# Designing a minibinder against a family 28 glycosyl transferase domain

A helix-borne tyrosine, offering both an aromatic face and a hydroxyl, is the landmark of this site on a glycosyl transferase family 28 C-terminal domain-containing protein from Alphaproteobacteria. The binder is a helical, 90-residue miniprotein. All structures and binding outcomes here are computed; none is measured.

Target: MIFVTVGTQLPFPRLIDAMDELAPQLGEKVIAQCGPEGNGWQNIEVHDNNTPEEFRAYMREARVVVAHAGIGTILTAKQLGIPLIIVPRRIAFDEHRNDHQLATARYAEKLPGIHVAWTVDDLGPLLRQPNLEPAQDTPGPSHPALVSRLRRFVDED

Starting binder: QRSYFEDFLEEVFELAKKAIRERGISAKEFFRVAREELKQVNPKAYKRFLSFFSSEEELEEYGERYAERHGALSAIRYFLFALYIASSAQ

Computed backbone of the complex, before any changes:
């Protein structure tokens, strides 16, 4: 099963439309969390909203997740050890107030198991790859030092 | 068992609660300190963190809306997600 999520705040019809077009070719069930936007999709199962529990359950059951370039989705993919394909929202398509998701995607591409579709045309080839690398939750090199400095700040009193 | 992220989140969140309770600082001020400490520890990770929000101004605006809806401690938790991801690589 392929799970598609765009978060809960903004529609992402460019991504959902691309997945609807691809779904017949993939031979695999596609479930999309896309909010209350429209009803033109024929080949995917669409949900308006999911509870946090339902969201994590779909993420856990998915072979691969396709999403906007959101921090929460990236984190959940790392925690659950699943492959993630992200499509950054673009100001050019009126999908966000700015292009900050481009920067998120450029960095996240360097993380294990985070794959980027810079355009929706990249989705098909990525989804058809055998053995997509799963995301991993590994400690970052700066986490211990950051925690230590915060502890010092709190205890400095 | 807990993941590395869950251990990080729990530890920093307990520090935030202690700072608010014992030092009387706001959740917003604790998060400002956390951003500044990240900047000193890893300037590249700090720049990556800011890039998730486009600017400090947009970060502040987003955080205020989230805190109004979910409370100050929940707003700290949200920003810790971004902080963790930004500092996941060198």
């Amino acid at each position: 099963m392929i799970f598609v999520t765009v978060g809960t705040q903004l529609p992402f019809p460019r991504l959902i439309d691309a997945m609807d077009e691809l779904a017949p070719q993939l031979g695999e069930k596609v479930i999309a969390q896309c909010g209350p936007e429209g009803n033109g999709w024929q080949n995917i199962e669409v949900h308006d909203n999911n509870t946090p529990e339902e969201f994590r359950a779909y993420m856990r059951e998915a072979r691969v997740v396709v999403a906007h370039a959101g921090i929460g989705t990236i984190l959940t993919a790392k925690q659950l050890g699943i492959p993630l394909i992200i499509v950054p929202r673009r100001i050019a398509f009126d999908e966000h107030r700015n292009d900050h998701q481009l920067a998120t995607a450029r960095y996240a591409e360097k993380l294990p198991g985070i794959h980027v579709a810079w355009t929706v045309d990249d989705l098909g080839p990525l989804l058809r790859q055998p053995n997509l690398e799963p995301a991993q939750d590994t400690p970052g090199p700066s986490h211990p030092a950051l925690v230590s400095r915060l502890r010092r700040f709190v205890d400095e009193d | 068992q807990r993941s590395y992220f869950e251990d990080f989140l729990e530890e920093v969140f307990e520090l935030a609660k202690k700072a608010i309770r014992e030092r009387g600082i706001s959740a917003k001020e604790f998060f400002r300190v956390a951003r500044e400490e990240l900047k000193q520890v890893n300037p590249k990770a700090y720049k990556r963190f800011l890039s998730f929000f486009s600017s400090e101004e947009e970060l502040e605006e987003y955080g205020e809306r989230y805190a109004e809806r979910h409370g100050a401690l929940s707003a700290i938790r949200y920003f810790l997600f971004a902080l963790y991801i930004a500092s996941s690589a060198q």

Each step mutates the working design, the best binder so far, and is compared with it.

## Step 1: A89G

A89, in the binder's tail, rests against target Y107 and hydrogen-bonds to it through the backbone. Predicted binding is about the same, so the working design stands. Glycine loses the packing but keeps the bond, suggesting the methyl adds little.

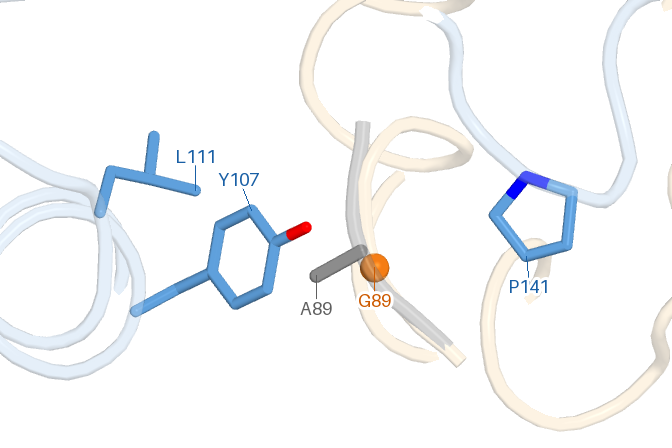
A89G near target Y107, L111 and P141, with the old side chain gray, the new orange and target residues blue. Each close-up shows one of several predicted models, with close polar atoms joined by dashes; the text follows the consensus of the predictions, so the two can differ.

## Step 2: L15I and E58P

L15, in helix 1, touches target L150, R151 and V154; E58, in helix 4, forms a salt bridge with target R97 and a hydrogen bond with N98. The calculation disfavors the pair. Isoleucine keeps the same partners, while proline holds none and may strain its helix, making it the likelier culprit.

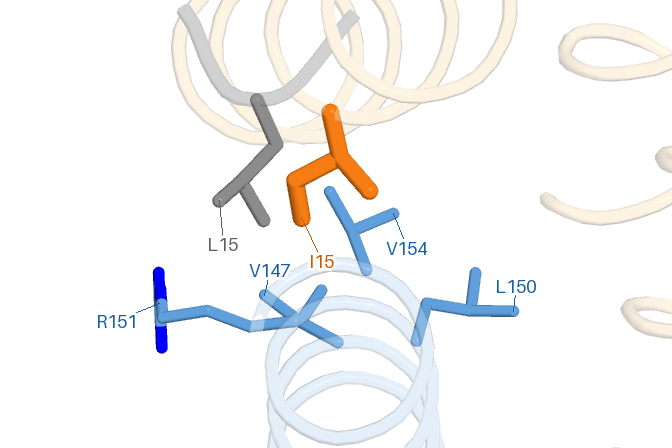
L15I beside target V147, L150, R151 and V154.

## Step 3: E58Y and A89V

These mutations replace the glutamate paired with target R97 and the alanine against target Y107. The variant underperforms in silico. Tyrosine finds no steady partner, and valine shifts to target K110 and L111. Losing E58's polar contacts could explain both this step and the previous one, though neither isolates it.

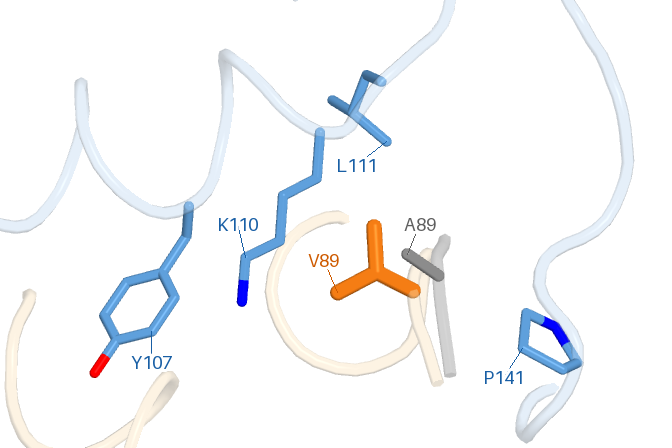
A89V with target Y107, K110, L111 and P141.

## Step 4: N42Y

N42, in the loop after helix 2, hydrogen-bonds to target S142. Predicted binding is far weaker. The ring reaches target H143, A145 and L146, but the bond disappears and binder V41 loses S142 too. A small polar residue probably fits this corner better.

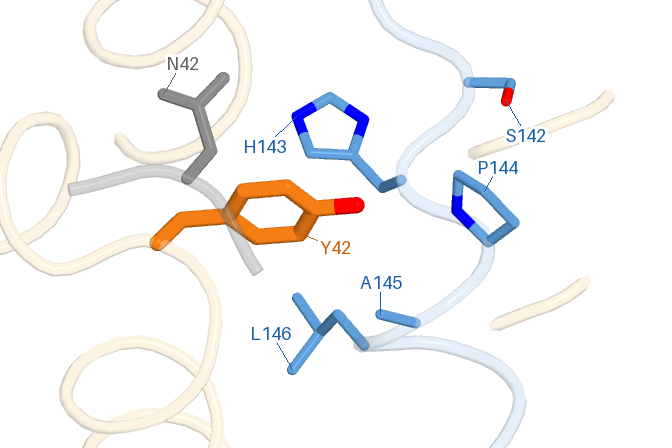
N42Y along target S142 through L146.

## Step 5: I85L

I85, in helix 5, sits among target I71, L75, K78 and Y107. The swap is computed to be favorable and enters the working design. Leucine trades target K78 for I74 and keeps the backbone bond to Y107. Branching farther from the backbone probably suits this hydrophobic pocket.

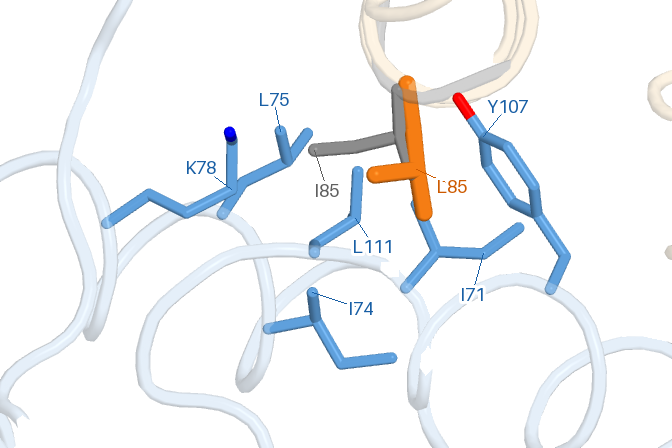
I85L among target I71, I74, L75, K78 and Y107.

## Step 6: F5Y, E6L, E11S and V41N

In helix 1, F5 touches target L75, E6 hydrogen-bonds to target Q79, and E11 pairs with target R151. V41, in helix 2, meets target S142, A145 and R149. This set is predicted to bind far worse. Y5 stays on target L75, but the bond to Q79 and salt bridges to R151 and R149 vanish, and N41 exchanges packing for a bond to target S142. The losses may add up.

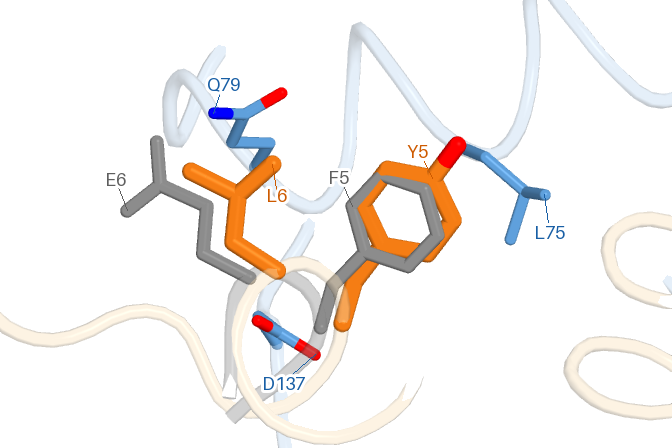
F5Y and E6L near target L75, Q79 and D137.

## Step 7: Y4F

Y4, in helix 1, lies along the target's D137–P139 loop. The calculation shows no clear preference, and tyrosine stays. Phenylalanine keeps the packing and the backbone bond to target D137, so the hydroxyl looks dispensable.

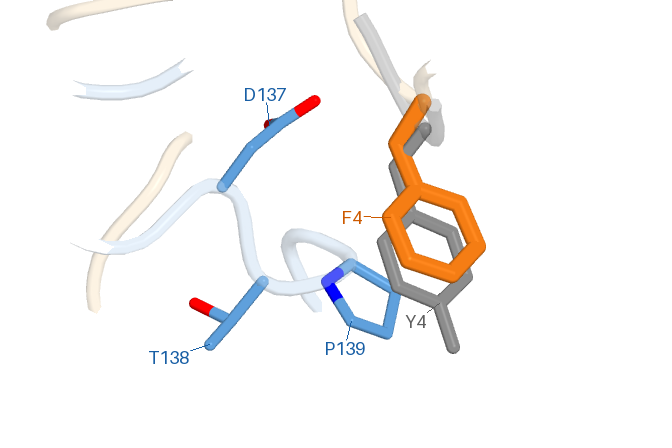
Y4F against target D137, T138 and P139.

## Step 8: R23K and F81M

R23, late in helix 1, hydrogen-bonds to the backbone of target V154; F81, in helix 5, touches target L75. The pair outperforms in silico and is carried forward. Lysine bonds to the backbone of target F153 and leans on F153 and V154, while methionine keeps L75. Either flexible chain could be settling in more comfortably.

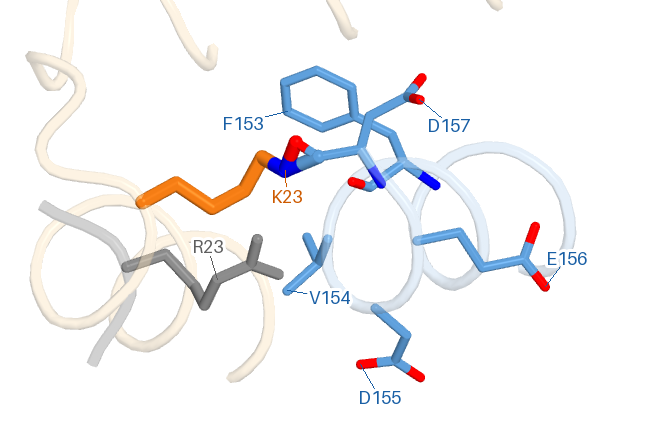
R23K beside target F153 through D157.

## Step 9: V41Y

V41 nestles against target S142, A145 and R149. This mutation is disfavored by the calculation. Tyrosine adds hydrogen bonds to the backbone of target S142 and L146, but binder E37 and L38 lose their packing on target L150 and L146. The ring may crowd helix 2 away.

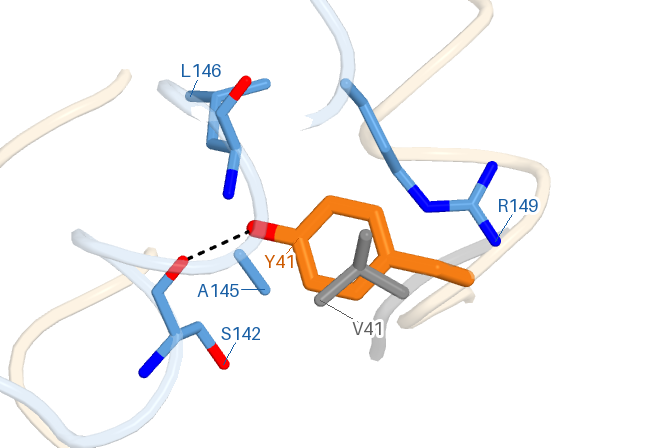
V41Y with target S142, A145, L146 and R149.

## Step 10: L15I, V33A, R48Y and S87R

L15 meets the target's last helix, V33 (helix 2) touches target F153, R48 (helix 3) touches target Y107, and S87 (helix 5) hydrogen-bonds to target H143. The combination is computed to be strongly unfavorable. The first three positions keep their partners, while R87 lies against target S142 and H143 without bonding. Binder S3 and F5 also lose bonds to target D137, hinting at a shifted fit with no single proven cause.

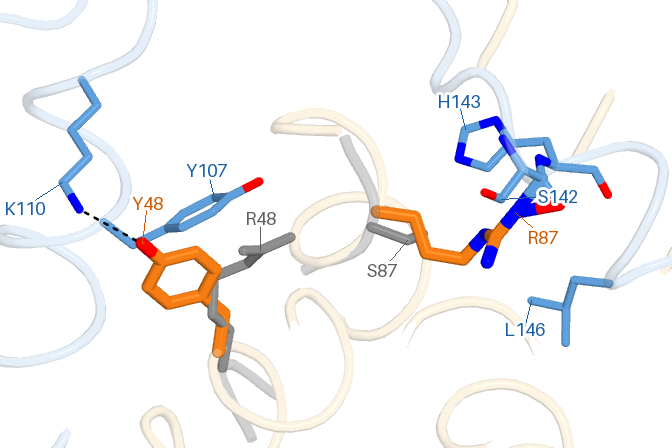
S87R and R48Y near target Y107, S142 and H143.

## Step 11: Y4F

Y4 still lines target D137 through P139, now in a binder carrying K23 and M81. Predicted binding is essentially unchanged, and the mutation is not kept. The contacts persist, again suggesting that either ring serves.

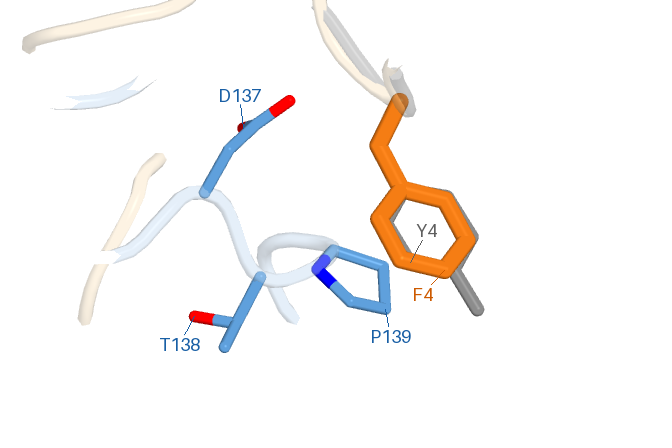
Y4F alongside target D137, T138 and P139.

## Step 12: L15I, F52D, Y84F and A86G

Besides L15 on target L150, this changes F52 (helix 3), which covers target I71, T104 and Y107. In helix 5, Y84 bonds to target D137 and H143, and A86's backbone bonds to target Y107. The calculation heavily disfavors the result. I15 and G86 keep their contacts, but D52 touches only target A103, and F84 moves to target L146 and L150 without its bonds. Charge on a hydrophobic patch and the missing hydroxyl are both plausible costs.

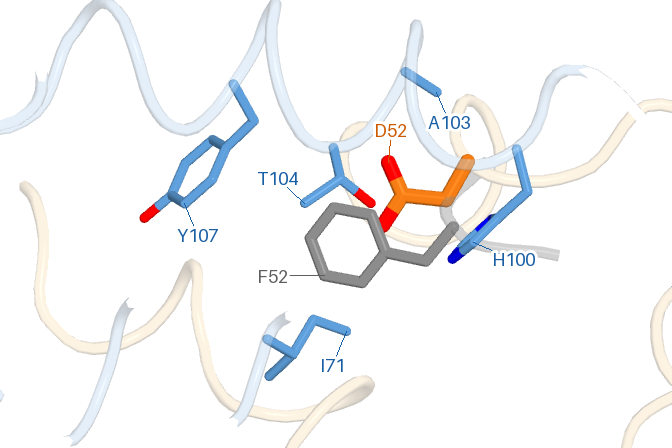
F52D near target I71, A103, T104 and Y107.

## Step 13: V12T, S54G, L83I and S87L

V12 (helix 1) touches target L150, loop residue S54 grazes target N98 and H100, L83 (helix 5) has no steady partner, and S87 bonds to target H143. Predicted binding is stronger, and all four join the working design. L87 packs against target S142 and H143, while the others only brush the target. Binder F53 and E58 gain hydrogen bonds to target H100, perhaps because glycine relaxes the loop, but credit cannot be assigned.

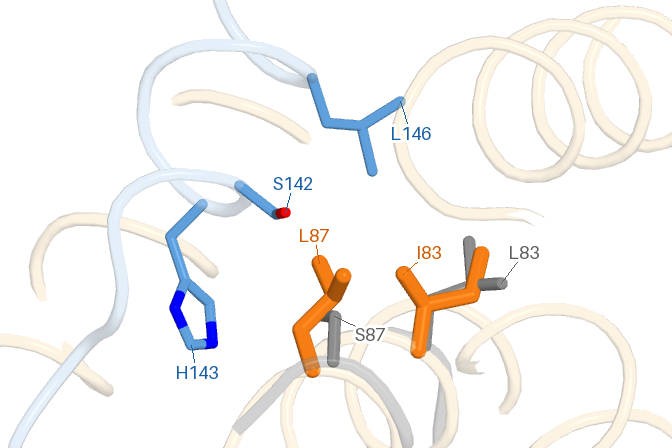
S87L and L83I near target S142, H143 and L146.

## Step 14: A19E

A19, in helix 1, touches target V154. The change is computed to be neutral and is dropped. Glutamate adds contact with target F153 but approaches the like-charged D157, and binder K23 loses its bond to F153. These effects may cancel.

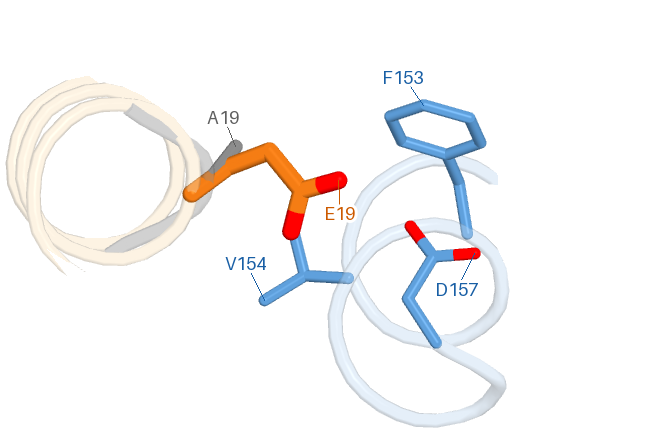
A19E beside target F153, V154 and D157.

## Step 15: I25L and A89G

Loop residue I25 rests on target F153, and A89 on target Y107. The pair performs about equally in silico, so the working design holds. Leucine keeps F153 and glycine keeps the backbone bond, suggesting both positions have some latitude.

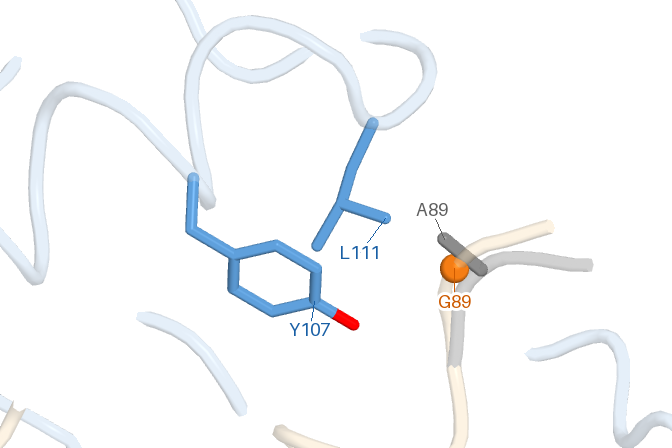
A89G near target Y107 and L111.

## Step 16: L38F and F53L

L38, in helix 2, skims target L146; F53, in helix 3, bonds through its backbone to target H100. The variant is predicted to bind worse. F38 gains packing on target L146, but neither position 53 nor E58 still bonds to H100, and binder L85 loses target I74. F53's ring may help brace this region.

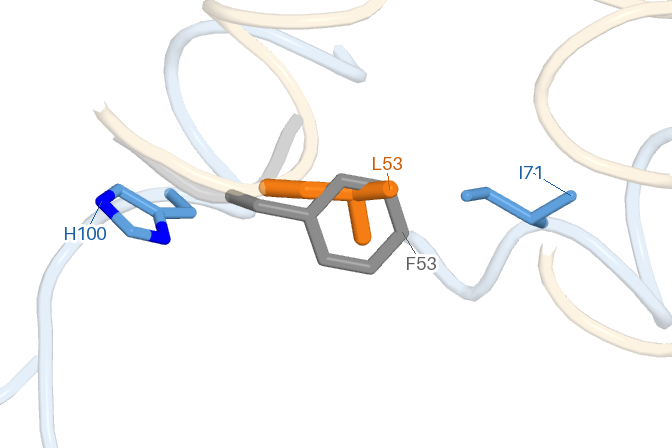
F53L near target I71 and H100.

## Step 17: K18H, L38Y, R48Y and F52I

K18, in helix 1, forms a salt bridge with target D155, L38 skims target L146, and R48 and F52 both touch target Y107. Predicted binding is much weaker. Histidine loses the bridge, the tyrosines add no partners, and I52 leaves target I71 and T104 for A103, keeping Y107. Lost charge pairing and aromatic coverage may both contribute.

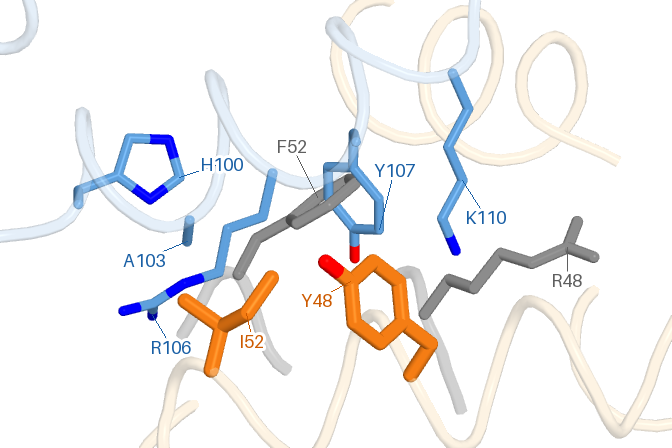
F52I and R48Y near target H100, A103 and Y107, with the old binder laid onto the new pose.

## The resulting design

The best design is the one from step 13, carrying V12T, R23K, S54G, F81M, L83I, I85L and S87L. It is predicted to bind far better than the start, with a confidently modelled interface.

Final binder: QRSYFEDFLEETFELAKKAIREKGISAKEFFRVAREELKQVNPKAYKRFLSFFGSEEELEEYGERYAERHGALSAIRYFLMAIYLALSAQ

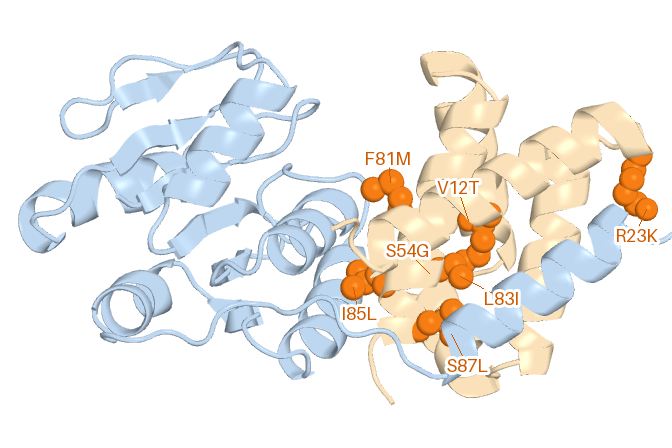
The final complex, with the target pale blue, the binder pale orange and side chains that differ from the start as orange spheres.

## What this target wants

The predictions favor hydrophobic coverage of target I71, I74, L75 and Y107. Binder L85 is the only gain isolated by a single mutation, and the best design surrounds it with F52, M81 and Y84, whose hydroxyl can reach target D137.

Along the target's last helix, the favored design places nonpolar F8, L15 and F30 against L146, V147 and L150. Binder E11, K18 and E37 flank them, pairing with target R151, D155 and R149. Near target S142, the calculation prefers compact V41 and hydrogen-bonding N42, and tyrosine is best avoided at both.

Variants replacing binder F52, F53 or E58 are all disfavored, though always alongside other mutations. Binder positions 4, 19, 25 and 89 tolerate the swaps seen in the neutral steps. Throughout, new contacts are a poor guide to predicted binding when they displace existing ones.